# Reshaping a minibinder against Immunity protein 21

Our target was Immunity protein 21 of a polymorphic toxin system from Streptomycetaceae.

Target sequence, possibly a single domain: MSLTWLETEGGPFIVVPRTSLSHWSGTEGDYDRACEVMDFAGVLALPDGAEALVLGDEPLSTAYLPAHRVLVRWYYAESEEGVADIIRAGLANAEWEEGPVLSTTGELVMFDAAYFGTEVGTLADSTTLELAAGRYRVDSTSIEPNDLTSFRVHRFVALA

Starting binder: MLQDLIRYIKLFERWQPYYYRYYYEYYYGDGRPRYRYGPYYTLDDFYRRMEEYYDRIRDALEEYLRELQ

Folding the sequences together gives this model.
């Protein structure tokens, strides 16, 4: 199975509720806040009271795997071949670092943090993450089946 | 316009350190792993990206200066 990899122009990805896209100002302000997140993932407040998820400051190509509700980020590897199987196997034995809590109204849009949220409709590299409204803990792990292969993975764990 | 120039400068500043980091790792490694940061990013791809940002900055600056005259 081939994954769909999204890219940024050198900075972090941002994940914003679709109803709050107008509150992401890109390089006019919010991008600098996103770039200050040094952990695997972080949560930023938006002016309308919603929250955005930042995926690190490294420009890692990222794919969403809805069957596992995980974001997979390409740190390094020799090939695209077998990545889905590598992720599936790695998830079974993963040791997760618990991360921030993200509250969402549902549908989220992932795109390059450098752009205005209102530009998403014109971006080639954006995708929708369909999550039920609620609270999620965003955990992080690395899947490294050998010395030449490393993926960073974030899972959305629904909270009561 | 000026907003495009600011954006491209910020993007160049973010990309440049990763190019030097990749170059260092590639030179002092055995040329592997083959792809970093994405399924098709080689060292040549990082170099090309640097050139693209330089060109975008130059073009945006020239347009801005034309608008002032």
């Amino acid at each position: 199975m081939s994954l769909t990899w999204l890219e940024t122009e050198g900075g972090p990805f941002i994940v914003v509720p679709r109803t709050s896209l107008s509150h992401w100002s890109g390089t006019e302000g919010d991008y600098d806040r996103a770039c200050e997140v040094m952990d695997f993932a972080g949560v930023l407040a938006l002016p309308d009271g919603a929250e955005a998820l930042v995926l690190g400051d490294e420009p890692l190509s990222t794919a969403y795997l809805p069957a596992h509700r995980v974001l997979v980020r390409w740190y390094y590897a020799e090939s695209e071949e077998g990545v889905a199987d590598i992720i599936r196997a790695g998830l079974a034995n993963a040791e997760w670092e618990e991360g921030p809590v993200l509250s969402t109204t549902g549908e989220l849009v992932m795109f390059d943090a450098a752009y205005f949220g209102t530009e998403v409709g014109t971006l080639a590299d954006s995708t929708t993450l369909e999550l039920a409204a609620g609270r999620y803990r965003v955990d992080s792990t690395s899947i490294e089946p050998n010395d030449l292969t490393s993926f960073r993975v974030h899972r959305f764990v629904a909270l009561a | 316009m000026l907003q495009d120039l600011i954006r491209y400068i910020k993007l160049f500043e973010r990309w440049q350190p990763y190019y030097y980091r990749y170059y260092y790792e590639y030179y002092y490694g055995d040329g592997r792993p083959r792809y970093r940061y994405g399924p098709y990013y080689t060292l040549d791809d990082f170099y090309r990206r640097m050139e693209e940002y330089y060109d975008r900055i130059r073009d945006a600056l020239e347009e801005y200066l034309r608008e002032l005259q």

Every structure here was computed, and each sequence change was judged by prediction rather than measurement.

## Trial 1: G38A/Y40R/Y53K

With G38A/Y40R/Y53K in place, the target was predicted to be engaged better than by the starting binder. In the binder's loop, Tyr40 had lacked a steady partner, but Arg40 formed salt bridges with the target's Glu7 and Glu80. On helix 3, Lys53 replaced tyrosine's hydrogen bonds to target Glu9 with a salt bridge, while Ala38 on helix 2 made no lasting contact. Positive charge plausibly suited this acidic surface, although no swap was tested alone. This became the working design.

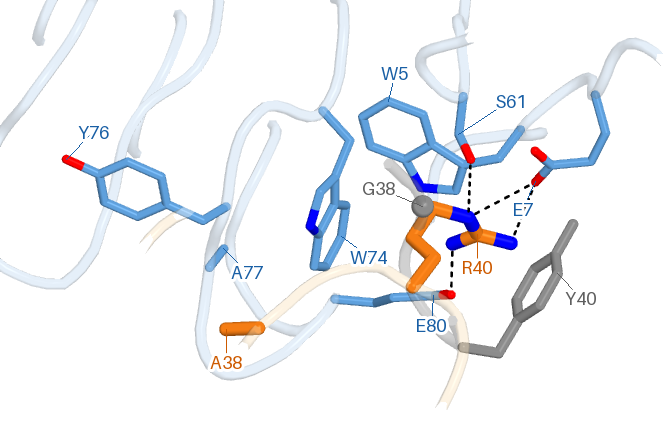
Y40R and G38A near target Glu7, Trp74 and Glu80, with old side chains gray, new ones orange and target residues blue. Throughout, dashed lines are the polar contacts of just the one model drawn; the description keeps to bonds found in a majority of the models.

## Trial 2: Q3L

Placed in the working design, Q3L seemed very unfavorable to predicted binding. Gln3, early in the binder's first helix, had only grazed target Glu28, and the variant could not be positioned reliably. Leucine cannot hydrogen-bond to a carboxylate, but so faint a contact hardly explains so large a loss.

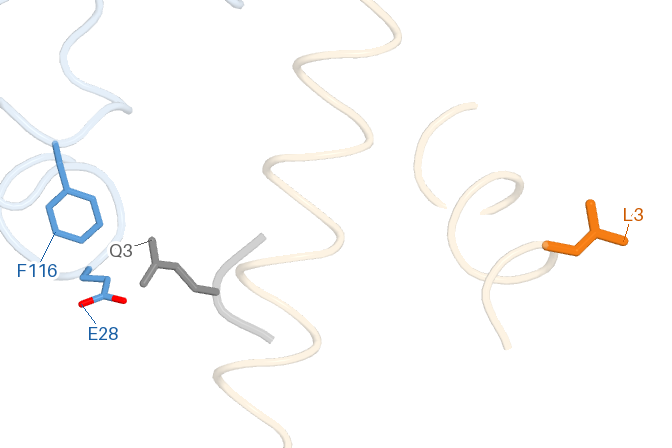
Q3L laid onto the earlier pose, near target Glu28 and Phe116.

## Trial 3: Y35R/K53F

By the model's reckoning, Y35R/K53F was a weaker binder than the working design, and its placement was uncertain. The binder's Tyr35, on helix 2, had merely brushed target Glu58, Tyr75 and Tyr76, whereas its Lys53 had paired with target Glu9. Phenylalanine cannot supply that charge, so we might suspect K53F, though this trial could not separate the swaps.

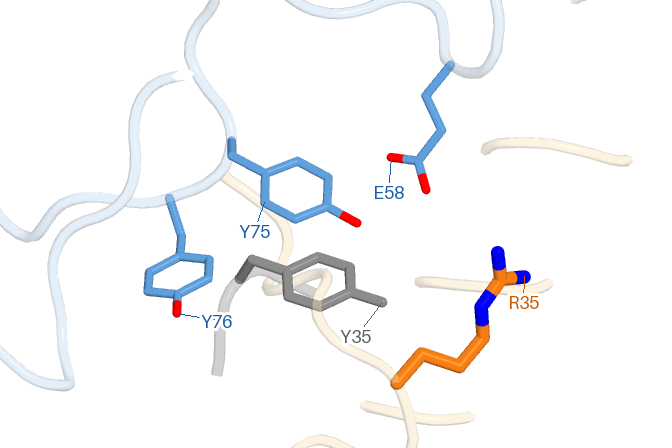
Y35R laid onto the earlier pose, near target Glu58, Tyr75 and Tyr76.

## Trial 4: W15S/R40Q

W15S/R40Q likely made the binder looser, according to the prediction. On helix 1, Trp15 had rested against the target's Glu9 and Gly10, which little serine scarcely reached. In the binder's loop, Gln40 offered a hydrogen bond to target Glu80 in place of arginine's salt bridges. We had given up both bulk and charge, and either could have mattered.

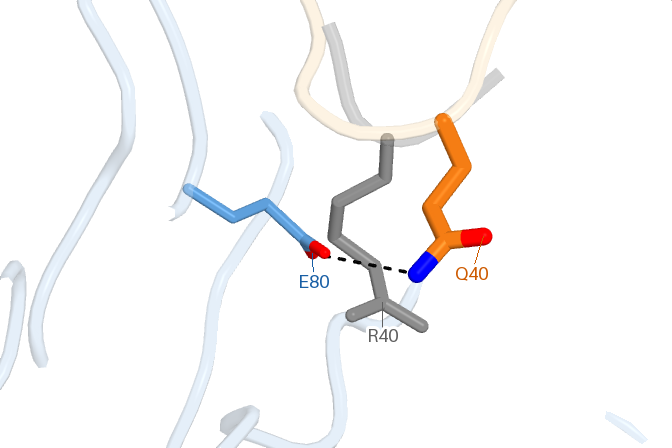
R40Q beside target Glu80, with the old binder laid onto the new pose.

## Trial 5: L11I/P39R

In the L11I/P39R variant, the binder's predicted hold on the target was stronger. Ile11, on helix 1, kept leucine's contact with target Glu9 and added Ala114. The loop's Pro39 had just skimmed target Trp74, while Arg39 formed a salt bridge with target Glu7. Although the binder's Arg21 and Lys53 lost salt bridges, both swaps were carried forward.

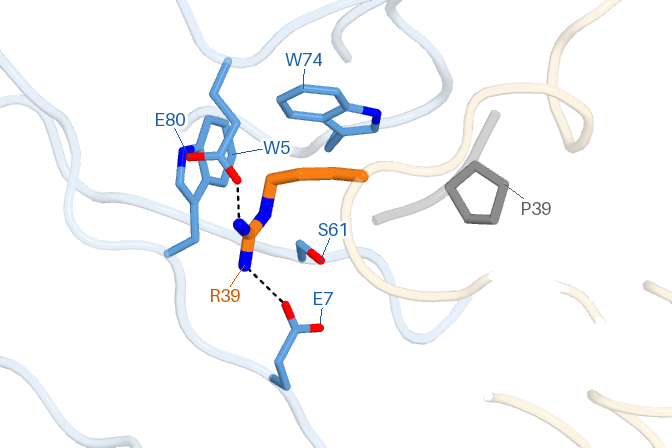
P39R near target Glu7 and Trp74, with the old binder laid onto the new pose.

## Trial 6: R7Y

With R7Y in place, modelled engagement was far worse than for the working design, and no dependable pose emerged. Look at what the binder's Arg7 had been doing on helix 1: it lay against target Thr27 and Tyr115 and paired its charge with Glu119. Tyrosine can pack, but it cannot make that salt bridge, which may explain the loss.

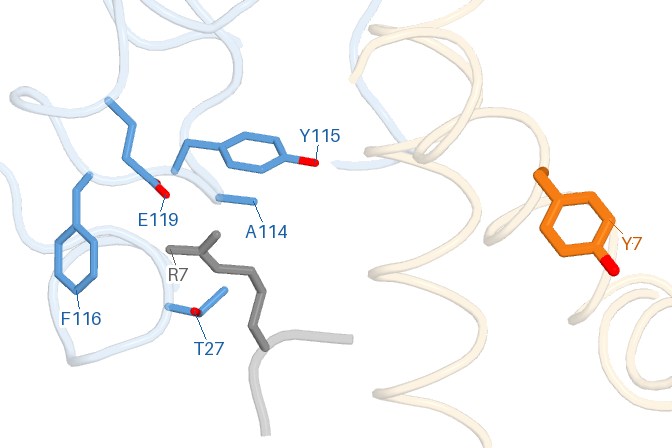
R7Y laid onto the earlier pose, near target Thr27, Tyr115 and Glu119.

## Trial 7: R14L/W15S

R14L/W15S appeared strongly unfavorable to computed binding. The binder's Arg14 had stretched across target Gly10, Tyr31 and Cys35, whereas leucine met Tyr31 and the acidic Asp32. Next door, Ser15 kept target Gly10 but lost Glu9. Shortening these neighbors probably undermined the seating of helix 1, since its Arg7 also left target Thr27 and Tyr115.

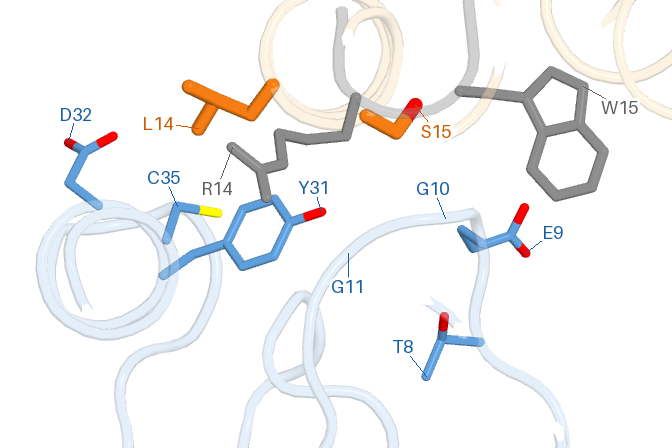
R14L and W15S near target Glu9, Gly10, Tyr31, Asp32 and Cys35.

## Trial 8: Y35R

The model rated Y35R about as good a binder as the working design. Neither side chain at this helix 2 position touched the target steadily, though the binder's Arg21 regained its salt bridge to target Glu58. We kept the working design. The result also pointed toward K53F as the trouble in trial 3, albeit on a different background.

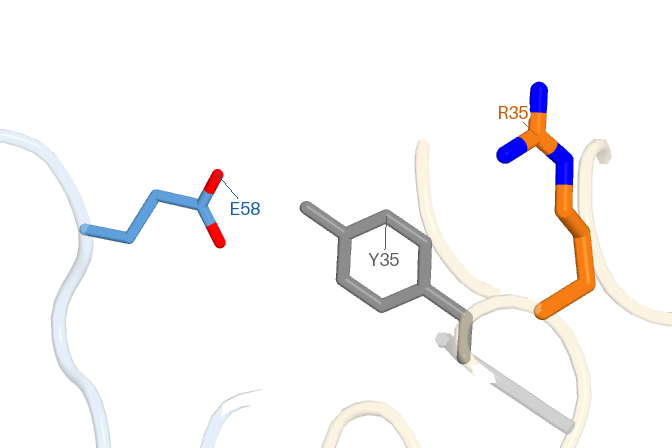
Y35R shown with target Glu58.

## Trial 9: R7H/Y37M

R7H/Y37M was predicted to make the binder far looser, and left its position unresolved. Histidine is shorter than arginine and mostly uncharged, so it would struggle to pair with target Glu119. Methionine, meanwhile, removed the helix 2 ring that had leaned on target Ala77 and Glu78. Given trial 6, losing the binder's Arg7 might have been enough.

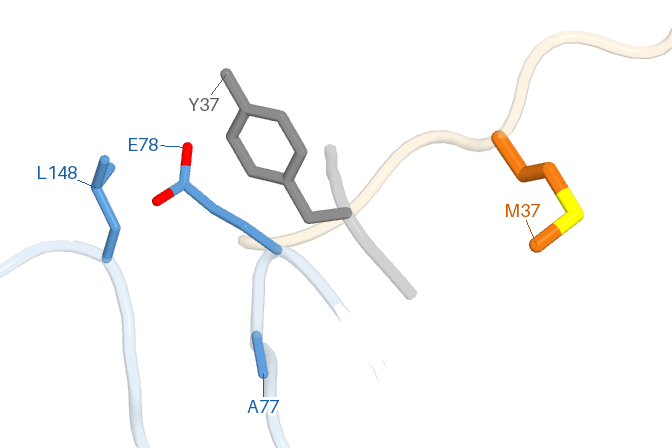
Y37M laid onto the earlier pose, near target Ala77, Glu78 and Leu148.

## Trial 10: W15Q/R40F/R56P

In the W15Q/R40F/R56P variant, the computed hold was much weaker, with no trustworthy arrangement of the complex. The swaps removed tryptophan's broad contact with target Glu9 and Gly10, along with the charges that binder Arg40 and Arg56 had offered to target Glu7 and Glu9. Proline could also have disrupted helix 3. We could not apportion the damage.

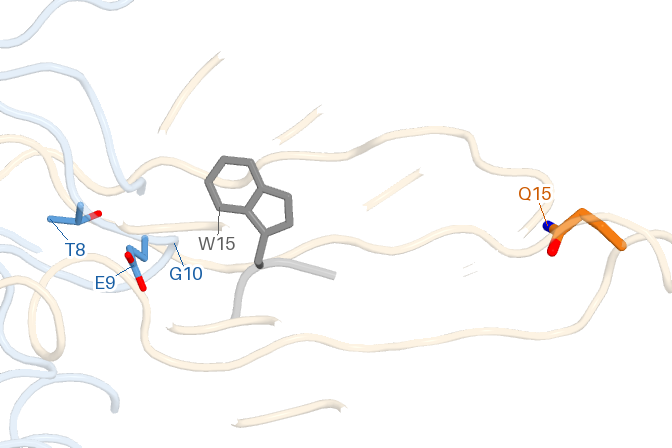
W15Q laid onto the earlier pose, near target Thr8, Glu9 and Gly10.

## Trial 11: R39M

With R39M in place, the target was predicted to be engaged about as well as before. Methionine gave up the binder loop's salt bridge from position 39 to target Glu7 and only brushed Trp74, while binder Arg21 picked up target Glu58. That loop charge therefore looked dispensable here, hinting that L11I had contributed in trial 5. The working design retained Arg39.

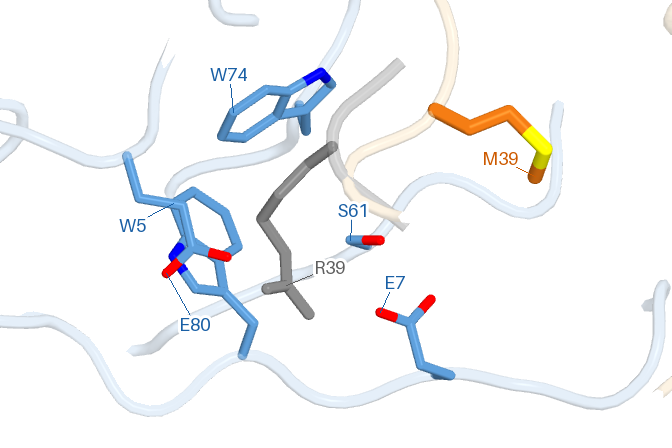
R39M near target Glu7, Trp74 and Glu80.

## Trial 12: Q3T/R7Q/Y41W

Q3T/R7Q/Y41W seemed highly unfavorable to predicted binding, and the binder found no convincing placement. Its Gln3 and loop residue Tyr41 had made only glancing contact with target Glu28 and Glu7, respectively. Neutral glutamine at position 7 could not reproduce the salt bridge to target Glu119, making it a natural suspect, although position 3 had also been sensitive.

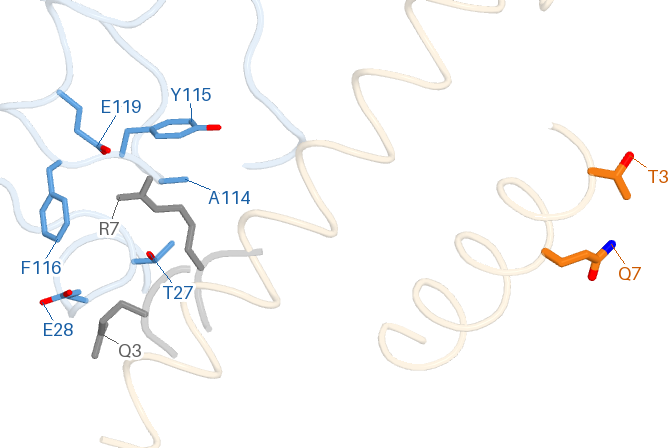
R7Q and Q3T laid onto the earlier pose, near target Thr27, Glu28, Tyr115 and Glu119.

## Trial 13: P33I

By the model's reckoning, P33I bound about as well as the working design. Pro33, on the binder's helix 2, had nestled against target Tyr76 and Leu148, and isoleucine held neither. But the pose shifted, bringing binder Arg32 onto target Tyr76, perhaps in compensation. The swap was not carried forward.

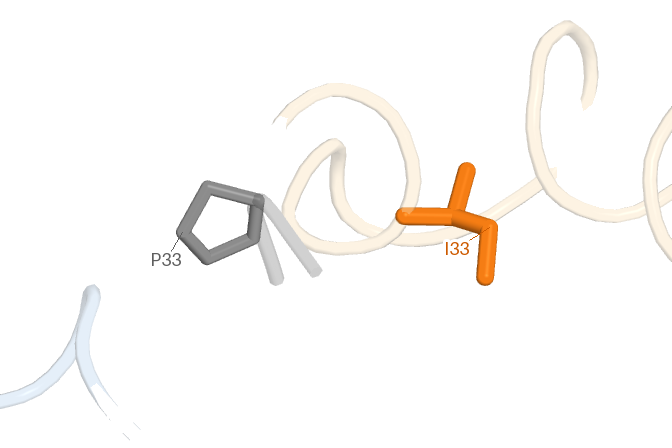
P33I with the old binder laid onto the new pose, and no target residue close enough to draw.

## Trial 14: R7Y/Y37Q

R7Y/Y37Q likely loosened the modelled complex a great deal, leaving its geometry in doubt. The swaps took away the charge facing target Glu119 and the ring against target Ala77 and Glu78. Since R7Y alone had caused a similar drop, we learned little about the binder's position 37.

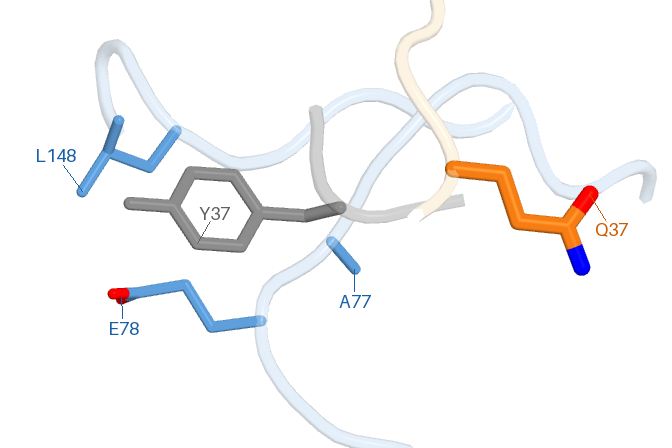
Y37Q laid onto the earlier pose, near target Ala77, Glu78 and Leu148.

## Trial 15: Y35R/Y37E

In the Y35R/Y37E variant, the binder's grip was predicted to be stronger. Where Tyr35 had been idle, Arg35 packed against and hydrogen-bonded to target Tyr76, and reached Asp147 with a salt bridge and a backbone hydrogen bond. Binder Glu37 abandoned tyrosine's contacts with target Ala77 and Glu78.

Remember that Y35R alone had made little difference on this same background. Perhaps Y37E let helix 2 settle where the arginine could find partners, though Y37E was never tried alone. Both swaps joined the working design.

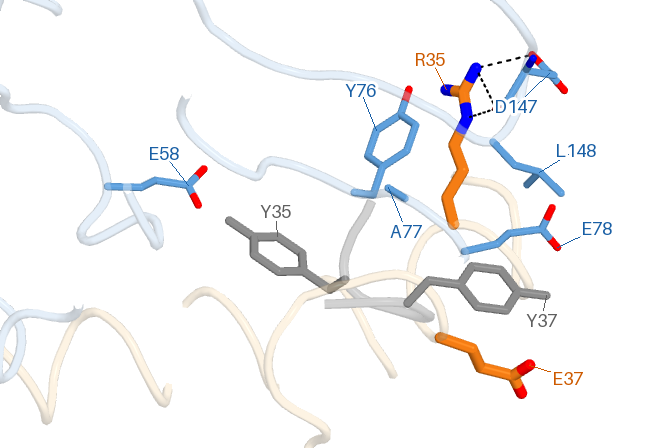
Y37E and Y35R near target Tyr76, Ala77, Glu78 and Asp147.

## Trial 16: F12Y

With F12Y in place, predicted engagement was far worse, and the binder adopted a different pose. Neither residue at this helix 1 position made steady contact with the target, so the contacts offered no explanation. Possibly the added hydroxyl disturbed the binder's own packing.

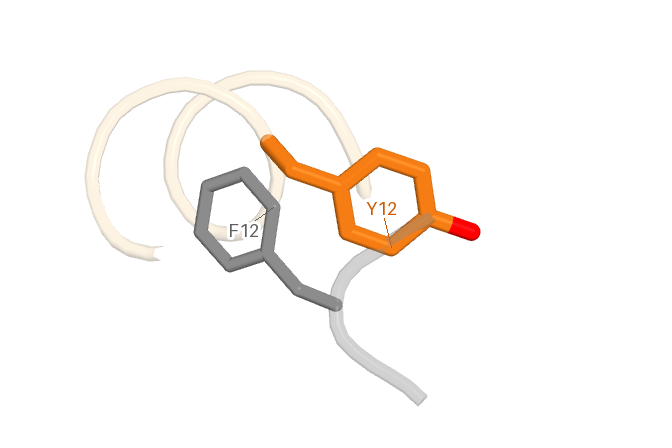
F12Y with the old binder laid onto the new pose, and no target residue within drawing range.

## Trial 17: K10R/Y18R

K10R/Y18R appeared very unfavorable to modelled binding. On helix 1, Lys10 had hydrogen-bonded to target Thr27's backbone, packed against Tyr31 and paired with Asp32, while binder Tyr18 had covered target Glu58 and Pro59. In the altered pose, Arg18 took over the lysine's site and Arg10 ended up at target Met38. Extra positive charge, we might infer, was no help if it displaced the helix.

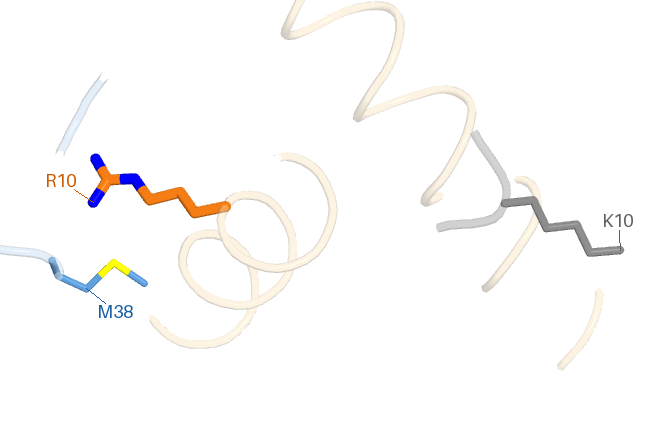
K10R near target Met38, with the old binder laid onto the new pose.

## Trial 18: R39P/R40A

The model judged R39P/R40A a weaker binder than the working design. By now, the binder's Arg39 had been engaging target Glu58 and Tyr75, while its Arg40 lay against target Trp5, Ser61 and Trp74 and bridged Glu7 and Glu80. Neither replacement kept a steady contact, and the pose shifted. The loop probably needed reach and charge, at least at position 40.

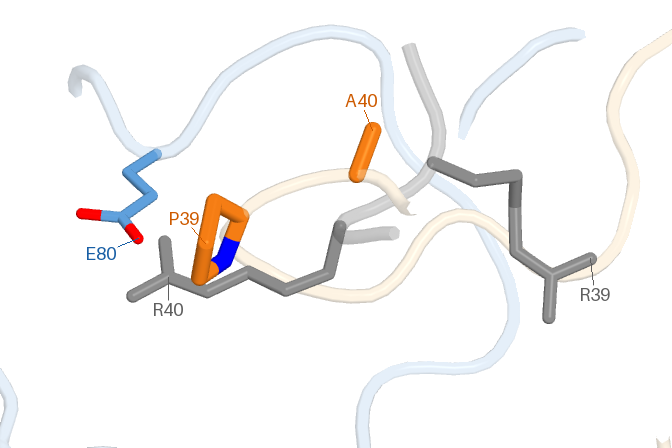
R40A and R39P with target Glu80, the old binder laid onto the new pose.

## Trial 19: F46L

F46L likely made the binder tighter, as predicted against the working design, and it was kept. Neither residue at this helix 3 position touched the target steadily. Elsewhere, binder Arg21 gained a salt bridge to target Asp57, although binder Glu25 came close to the like-charged target Glu58. A smaller side chain may have adjusted the binder's internal packing, but the contacts did not settle the cause.

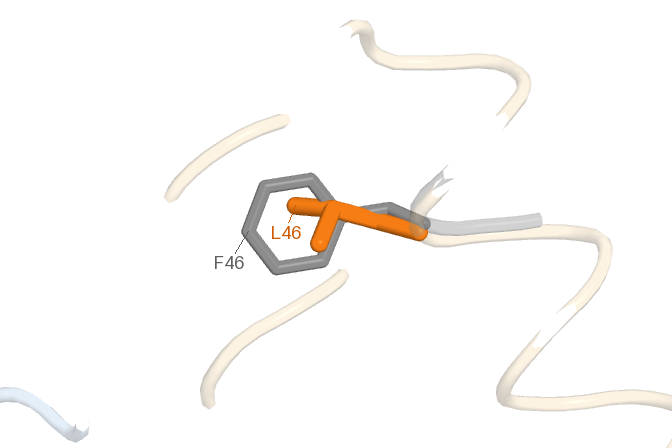
F46L, with no target residue near enough to draw.

## What the predictions favored

The best design overall came from trial 19 and carried L11I/Y35R/Y37E/G38A/P39R/Y40R/F46L/Y53K. Its predicted binding was far better than the starting binder's, with a confidently modelled interface.

Final binder: MLQDLIRYIKIFERWQPYYYRYYYEYYYGDGRPRRREARRYTLDDLYRRMEEKYDRIRDALEEYLRELQ

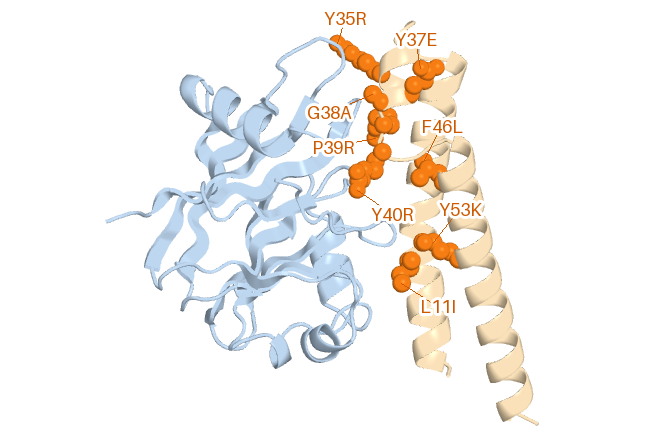
The final complex, with the target pale blue, the binder pale orange and changed side chains as orange spheres.

So what did this target want? The predictions favored long, positive side chains placed precisely against its acidic surface. On helix 1, that meant binder Arg7 at target Glu119 and binder Lys10 at target Asp32. Beside them, Ile11, Arg14, Trp15 and Tyr18 supplied bulk for packing, and Gln3 offered a polar partner to target Glu28.

Farther along the binder, the predictions favored Arg35, accompanied by Glu37, at target Tyr76 and Asp147, and Arg40 between target Glu7 and Glu80. Lys53 and Arg56 supplied charge for target Glu9, though many of these preferences rested on combined swaps. Binder positions 33 and 39 had each tolerated a hydrophobic replacement.

The predictions argued against replacing the binder's Arg7, putting leucine at position 3, shrinking positions 14 and 15, stripping the loop's arginines, or adding charge indiscriminately. Even away from the interface, they favored keeping Phe12 over tyrosine and choosing leucine over phenylalanine at position 46.